The target is a SWIM-type domain-containing protein from Streptomyces.

Target sequence: MSWKCRPVYRGLPVPAVATWEGEWEVTPAVYLRGGRISYADPLFDASQRHRGALWRVWSLARDKGVPELGGVHPARQRLAMRRLLCQVCFLQTGTEAAREGGTLFVVGASSRAGTAGPIEDGERTPHPPVHLECAWESARSCPHLLEGMAAARVPTVRPWGVLGVLHASIGDHLVPVDPRVQVAYEDPYITRVLARQAVVELDGCRPVDLRAEAERAGLAGVGAR

Starting minibinder sequence: MRLSRRERRERRRREKKRAIKNIVIYILQILYFLIKILVGADEDDDEMDELFKYIQEKILDLI

A model of the two together, with the target as the first chain:
């Protein structure tokens, strides 16, 4: 199946959740209707609403053009979070998680609002899980990724909410007021956020050192530096 | 600096193509959503999602 294949660009892995040049945002204008942001067509609105949140929409054309490594495809990211698929290869992480006592998560300092230190219980993240080998291959390609990173094996992963653009009404006009906010599904503001990423809550976290884990698994010798 | 007349015409052509593709995507998303409801499929049915992705890509390539 095509999007379960590991994307590669110039011989290096590209995260499956990253957007590509051939993919563009399709998101229509949003309106305020019945106290919530909505698309004009009620059927399209319903098709793009998940757990109360309205979602941004991208076309699907993975591997077309150049990868946009800073971009996140909302449909692929949502699926990876729902199914706990590796963000790099888009394959299930459950077999590795069962063997290792938890699903592997890696987060950088920027995602943690300036917080340093190990991943702790209750941590929220918009970053889907990753296989150890996939994380190590990514770190090998960009050594700066290891700086400021925290990793953990997480036995319990709970849906928590979304990351997106918060909107407010000023008179009859709907305006964006926070370009990057995390909102729980239970929060009343869920009706005013235009989502791009799902956010999960991590519990039972066991911090790990990626290098030590890769060495234990025999991966460090395979990558030759 | 202003775009040339030819460059403006080409930009408008690309914008019209994109708008048509967006409309096609809207229709396909609605149809897929309705089909899932009619057959009782789970929102995260990988087999149906993969087939829909393939069909959408092929249709968009034709236009």

All structures and outcomes here are computed predictions, not measurements, and real binding may differ.

Does I25W/F33Y/E47Q affect how the binder binds the target?

It seems to: predicted binding weakens greatly, and the starting design stays. In the binder's first helix, I25 rests against target V26 and S59, and F33 against target A46 and S47; E47, in the second helix, has no steady partner. The mutant cannot be placed reliably on the target. Tryptophan may be too bulky for the space isoleucine fills, but the three substitutions are not tested separately.

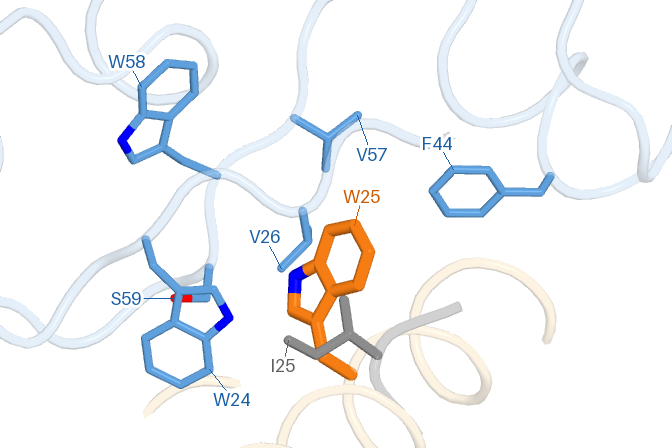
Binder substitution I25W near target W24, V26 and S59, with the old side chain gray, the new one orange and target residues blue. Here and below, any dashes link polar atoms that lie close in one sampled model; the text follows the consensus of the predictions, so the two can differ.

Should I prioritize D44P when choosing which binders to make?

There is no particular reason to: predicted binding is about the same, and the substitution is not kept. Binder D44, in the loop between the helices, forms a salt bridge with target R82. Proline gives up the charge but still leans on R82 and adds a backbone hydrogen bond to target R83, which may compensate.

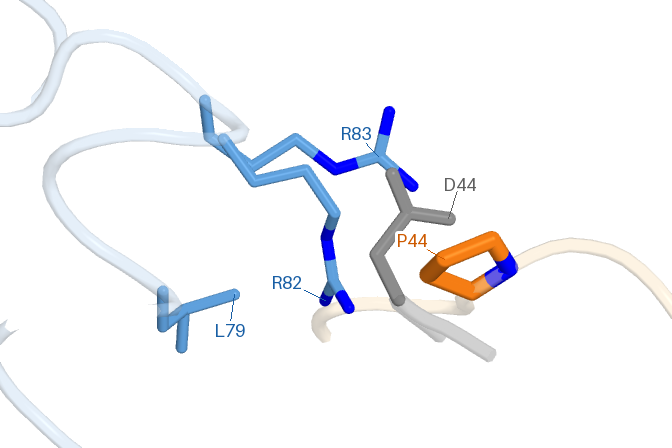
Binder substitution D44P with target L79, R82 and R83.

How does predicted affinity change with L34N/D44E?

It falls sharply, and the mutant is dropped. Binder L34, in the first helix, only grazes target L43, while binder D44 pairs with target R82. No dependable bound arrangement emerges afterwards. Since glutamate preserves the charge, one possibility is that asparagine, polar and a poor helix former, unsettles the binder's own fold.

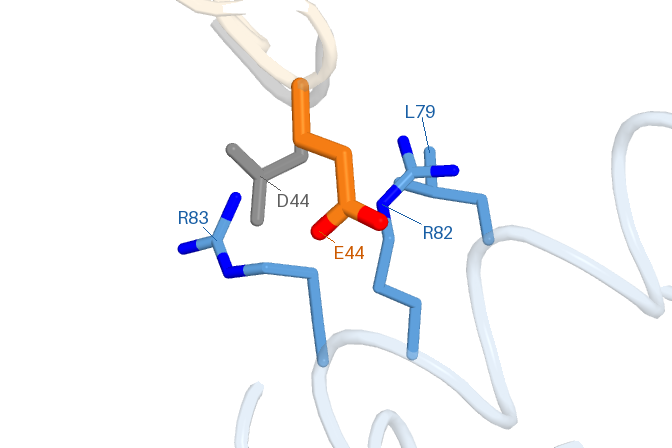
Binder substitution D44E, overlaid on the earlier design's pose, with target L79, R82 and R83.

Should E43L be considered a gain-of-binding mutant?

No, it is predicted to be roughly neutral, so the starting design remains. Binder loop residue E43 hydrogen-bonds to target H50, whereas leucine finds no lasting partner. Elsewhere, binder D46 and E50 gain contact with target L79, and binder K53 with target A75, perhaps offsetting the lost bond.

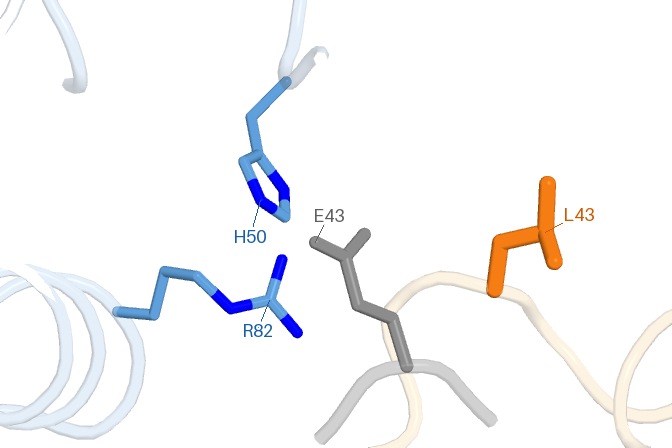
Binder substitution E43L with target H50 and R82.

Does Y26H/Q29N favour or disfavour binding to the target?

It favours predicted binding, and this mutant becomes the best design so far. In the first helix, binder Y26 lies against target P28 and F44; histidine keeps the F44 contact and instead of P28 meets target D41, forming a hydrogen bond. Binder N29, though shorter than glutamine, still touches target F44 and hydrogen-bonds to target Q48. The new bond to D41 is a plausible source of the gain, but neither substitution is tested alone. Elsewhere, binder E43 loses its bond to target H50, binder Y54 meets target S2, and binder K53 comes near the similarly charged target R78.

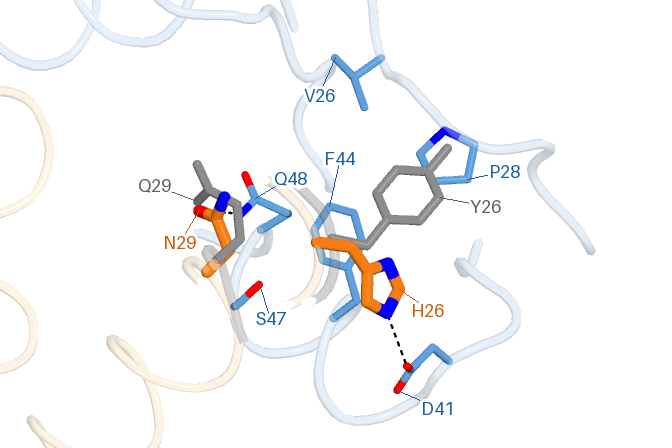
Binder substitutions Y26H/Q29N with target P28, D41, F44 and Q48.

Does R6K/R14E make a difference to binding?

It doesn't appear to in the prediction, and the pair is not carried forward. Neither first-helix position holds a steady target contact before or after, which may be why even a charge reversal is tolerated. Binder Y54 loses its contact with target S2 at no evident cost.

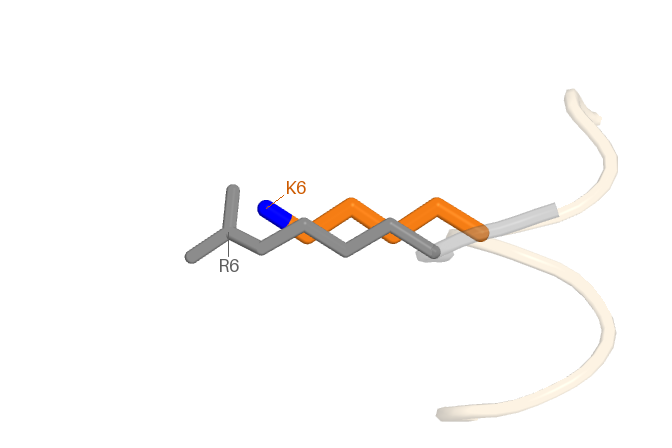
Binder substitution R6K, with no target residue close enough to draw.

Is R18Y/K21V/E50S a mutant to prioritize?

No, set it aside; expected binding falls steeply. Binder R18 and K21, in the first helix, both lie against target W24, while binder E50 now touches target L79 and forms a salt bridge with target R83. The mutant has no convincing placement. Long, positively charged side chains suit a tryptophan ring, so replacing both could be costly, though removing the acid may also matter.

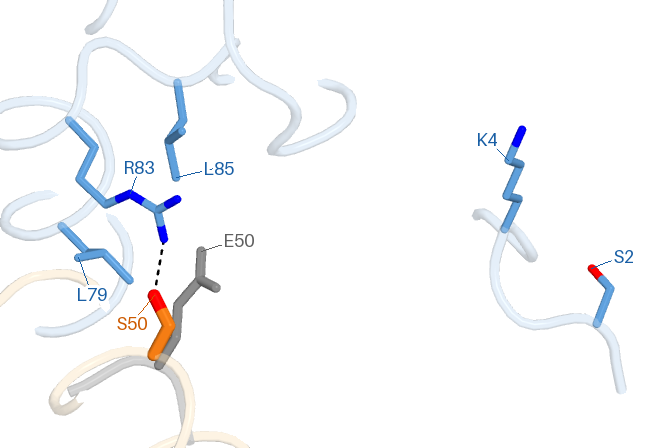
Binder substitution E50S with target residues including L79 and R83.

What happens to predicted affinity with L34Q/D44R/D46E?

It drops a long way, leaving the best design so far unchanged. Binder D44 touches target R82, and D46, in the second helix, forms a salt bridge with that arginine while contacting target L79 and R83. The mutant's position on the target is uncertain. An arginine facing target arginines could be repelled, but binder L34, which brushes target L43, also turns polar again, so the cause is unresolved.

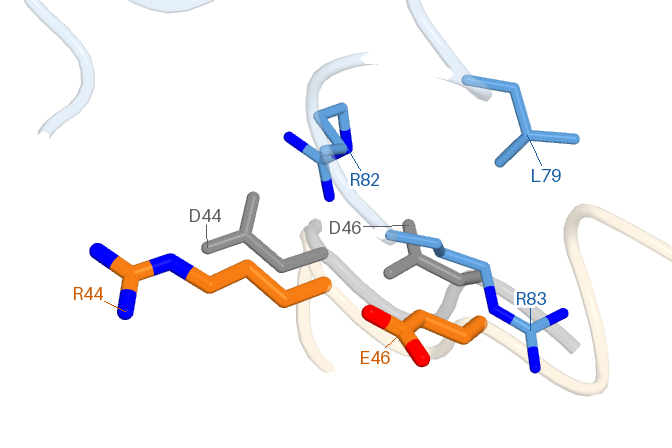
Binder substitutions D44R/D46E, overlaid on the earlier design's pose, with target L79, R82 and R83.

Does K21G/N29Y count as a gain-of-binding mutant?

No, it loses predicted binding and is not kept. Glycine at binder position 21 hardly reaches target W24, where lysine rested. Tyrosine at 29 contacts target F44, Q48 and V57 but lacks asparagine's hydrogen bond to Q48. Binder H26 also leaves target D41 for target P28 and the V26 backbone, and binder Q56 bonds to the target L60 backbone. These new contacts apparently fail to repay the losses.

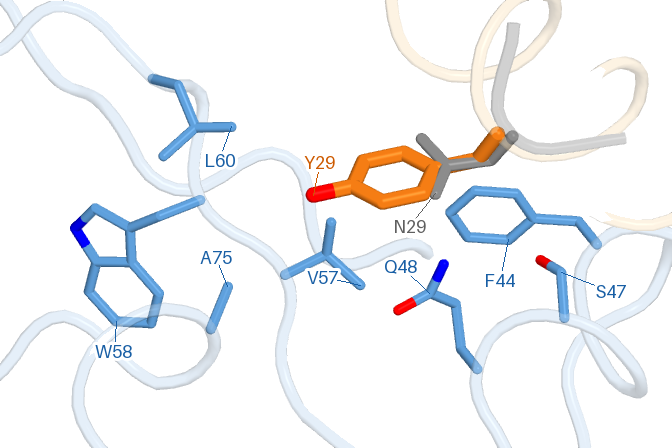
Binder substitution N29Y with target residues including F44, Q48 and V57.

Is R18D/Y54K favourable or unfavourable for binding?

It is predicted to be strongly unfavourable and is discarded. Binder R18 sits against target W24, and Y54, in the second helix, against target S2; with both replaced, no trustworthy complex is predicted. Aspartate is short and negative, probably a poor substitute for arginine beside an aromatic ring, although the new lysine may share the blame.

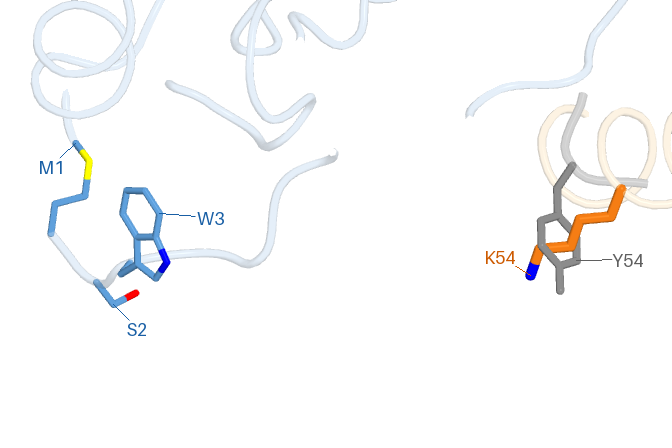
Binder substitution Y54K with target M1, S2 and W3.

Does R18A/E43K alter binding to the target?

It seems to: modelled binding is far weaker, and neither substitution is kept. Alanine removes most of the side chain that meets target W24. Binder E43 only skims target H50 and R51, but lysine there would bring positive charge near an arginine. As with the other mutants lacking binder R18, no reliable placement is found, which suggests that R18 matters without isolating it.

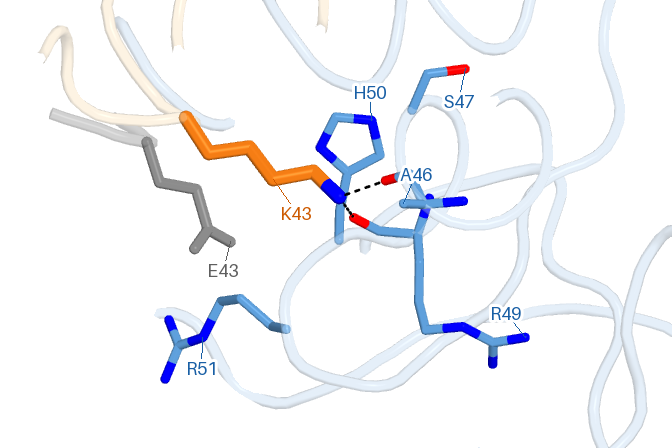
Binder substitution E43K with target residues including R49, H50 and R51.

Should F33Y/E50A/Y54D be high on my list to make?

Yes; predicted binding rises, and all three substitutions join the best design so far. Binder Y33 touches target A46 and S47 just as phenylalanine does. Alanine at 50 gives up the salt bridge to target R83 and most contact with L79, while aspartate at 54 trades target S2 for a salt bridge with target R62. Binder E57 also settles against R62, though near the negative target E23, and binder D44 slips from target R82. Engaging R62 may explain the gain, but no substitution can be credited alone.

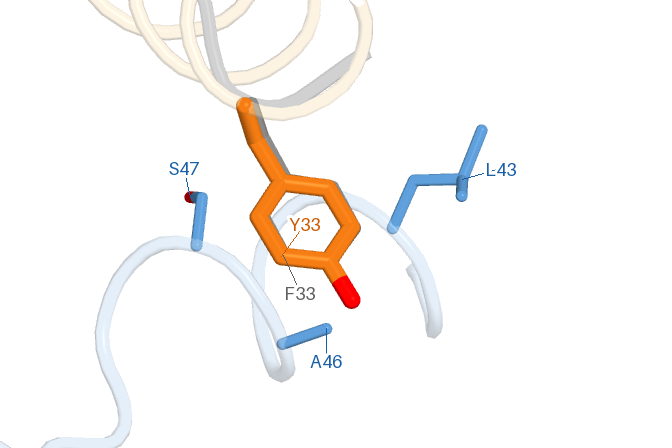
Binder substitution F33Y with target L43, A46 and S47.

What does D44E alone do to predicted affinity?

Predicted affinity holds about steady, so D44 stays. The binder's aspartate now only grazes target R82, and the longer glutamate touches target R51 instead. This tolerance points to L34N as the likelier problem in L34N/D44E, although the surrounding design has since changed.

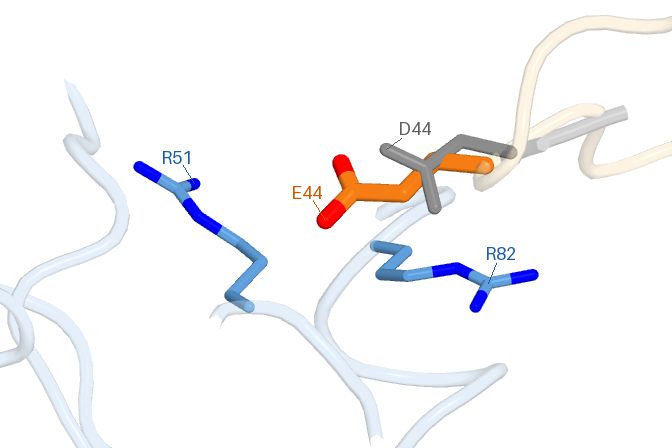
Binder substitution D44E with target R51 and R82.

Is H26Y/I37L/A50L a gain-of-binding mutant?

No, it is computed to lose binding and is left behind. Tyrosine at binder position 26 still touches target D41 and F44 but lacks histidine's hydrogen bond to D41. Position 37, in the first helix, has no steady partner either way. Leucine at 50 gains contact with target L79, and binder D44 and D46 engage target R82 and R83 respectively. A decline despite those additions fits a useful role for the histidine's bond, without proving it.

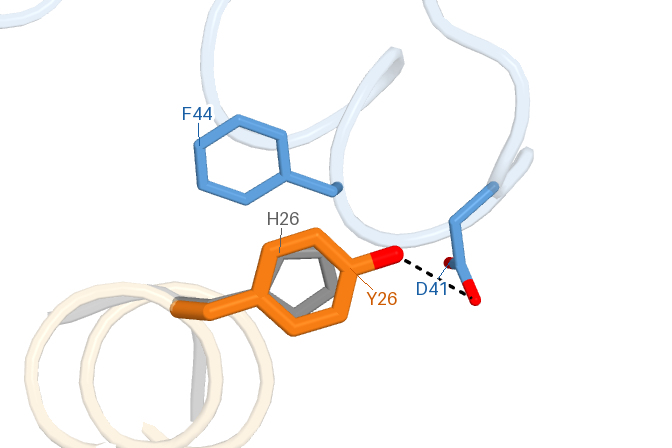
Binder substitution H26Y with target D41 and F44.

Does K21Y/E57D help or hinder binding?

It greatly hinders predicted binding and is not adopted. Binder K21 rests on target W24. Binder E57, in the second helix, lies along target L60, A61 and R62, holding R62 by both a salt bridge and a hydrogen bond to its backbone. The mutant cannot be positioned with confidence. Aspartate may be too short to make both links, or tyrosine may fit poorly beside W24.

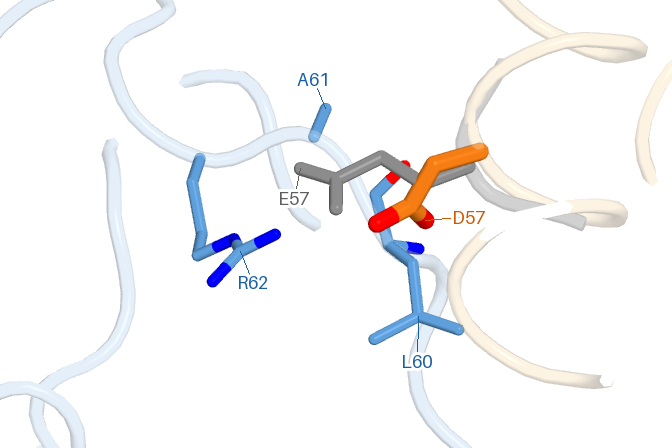
Binder substitution E57D, overlaid on the earlier design's pose, with target L60, A61 and R62.

Does K53M affect how the binder holds the target?

It seems to: predicted binding improves, making this the best design so far. Binder K53, in the second helix, contacts target L60 and A75 but holds its positive charge near target R78. Methionine keeps both contacts, adds one with target R76 and carries no charge. This substitution stands alone, so the credit is its own; it probably relieves repulsion while better matching the nonpolar L60 and A75.

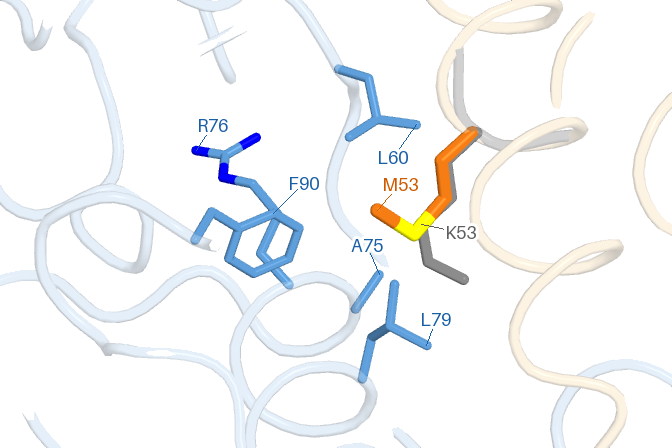
Binder substitution K53M with target residues including L60, A75 and R76.

Should I give priority to K21M/N29L/E57I?

No; expected binding falls greatly, and the mutant is rejected. The binder shifts on the target. Its residue 21 moves from target W24 to V26 and S59, residue 29 from target F44 and Q48 to L43 and S47, and residue 57 leaves target R62 to lie against L60, A75, R76 and L79. Binder N22 also loses its hydrogen bond to target W24. Nonpolar side chains cannot reproduce the polar links to Q48 and R62, which may help hold the helices in register.

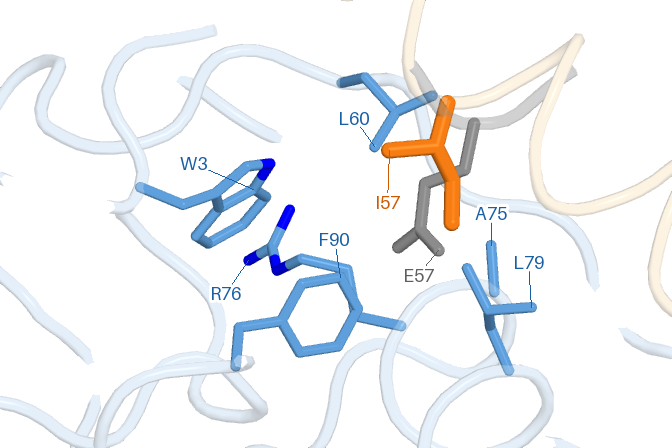
Binder substitution E57I, with the old binder overlaid on the new pose, near target L60, A75, R76 and L79.

Which design is best overall?

It is the one carrying Y26H/Q29N/F33Y/E50A/K53M/Y54D, which has a confidently modelled interface and is predicted to bind far better than the start.

Final sequence: MRLSRRERRERRRREKKRAIKNIVIHILNILYYLIKILVGADEDDDEMDALFMDIQEKILDLI

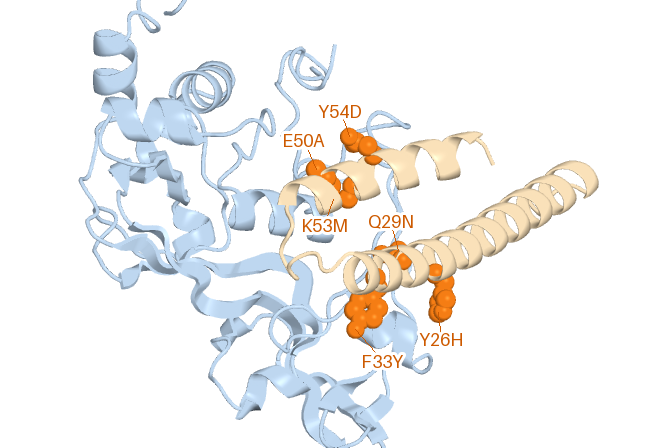
The whole final complex, with the target pale blue, the binder pale orange and side chains that differ from the start as orange spheres.

What does this target want from a binder?

Along the first helix, the predictions favour long, positive side chains at binder positions 18 and 21 against target W24, to which binder N22 hydrogen-bonds. Nonpolar I25 and I30 cover target V26, L43 and F44, and an aromatic residue at 33 meets target A46 and S47. Compact hydrogen-bonding residues, H26 and N29, suit target D41 and Q48.

Along the second helix, they favour uncharged methionine at 53 against target L60, A75 and R76, with acids on either side. Binder D54 and E57 pair with target R62, D61 with target K64, and D46, E47 and D49 with target R82 or R83. Loop positions 43 and 44 tolerate some change.

The predictions argue against replacing binder R18, K21 or E57, making L34 polar, adding positive charge to the loop, or exchanging the hydrogen bonds at 26 and 29 for bulk. Those warnings all come from mutants with several substitutions, so each is less certain than the predicted benefit of methionine at 53.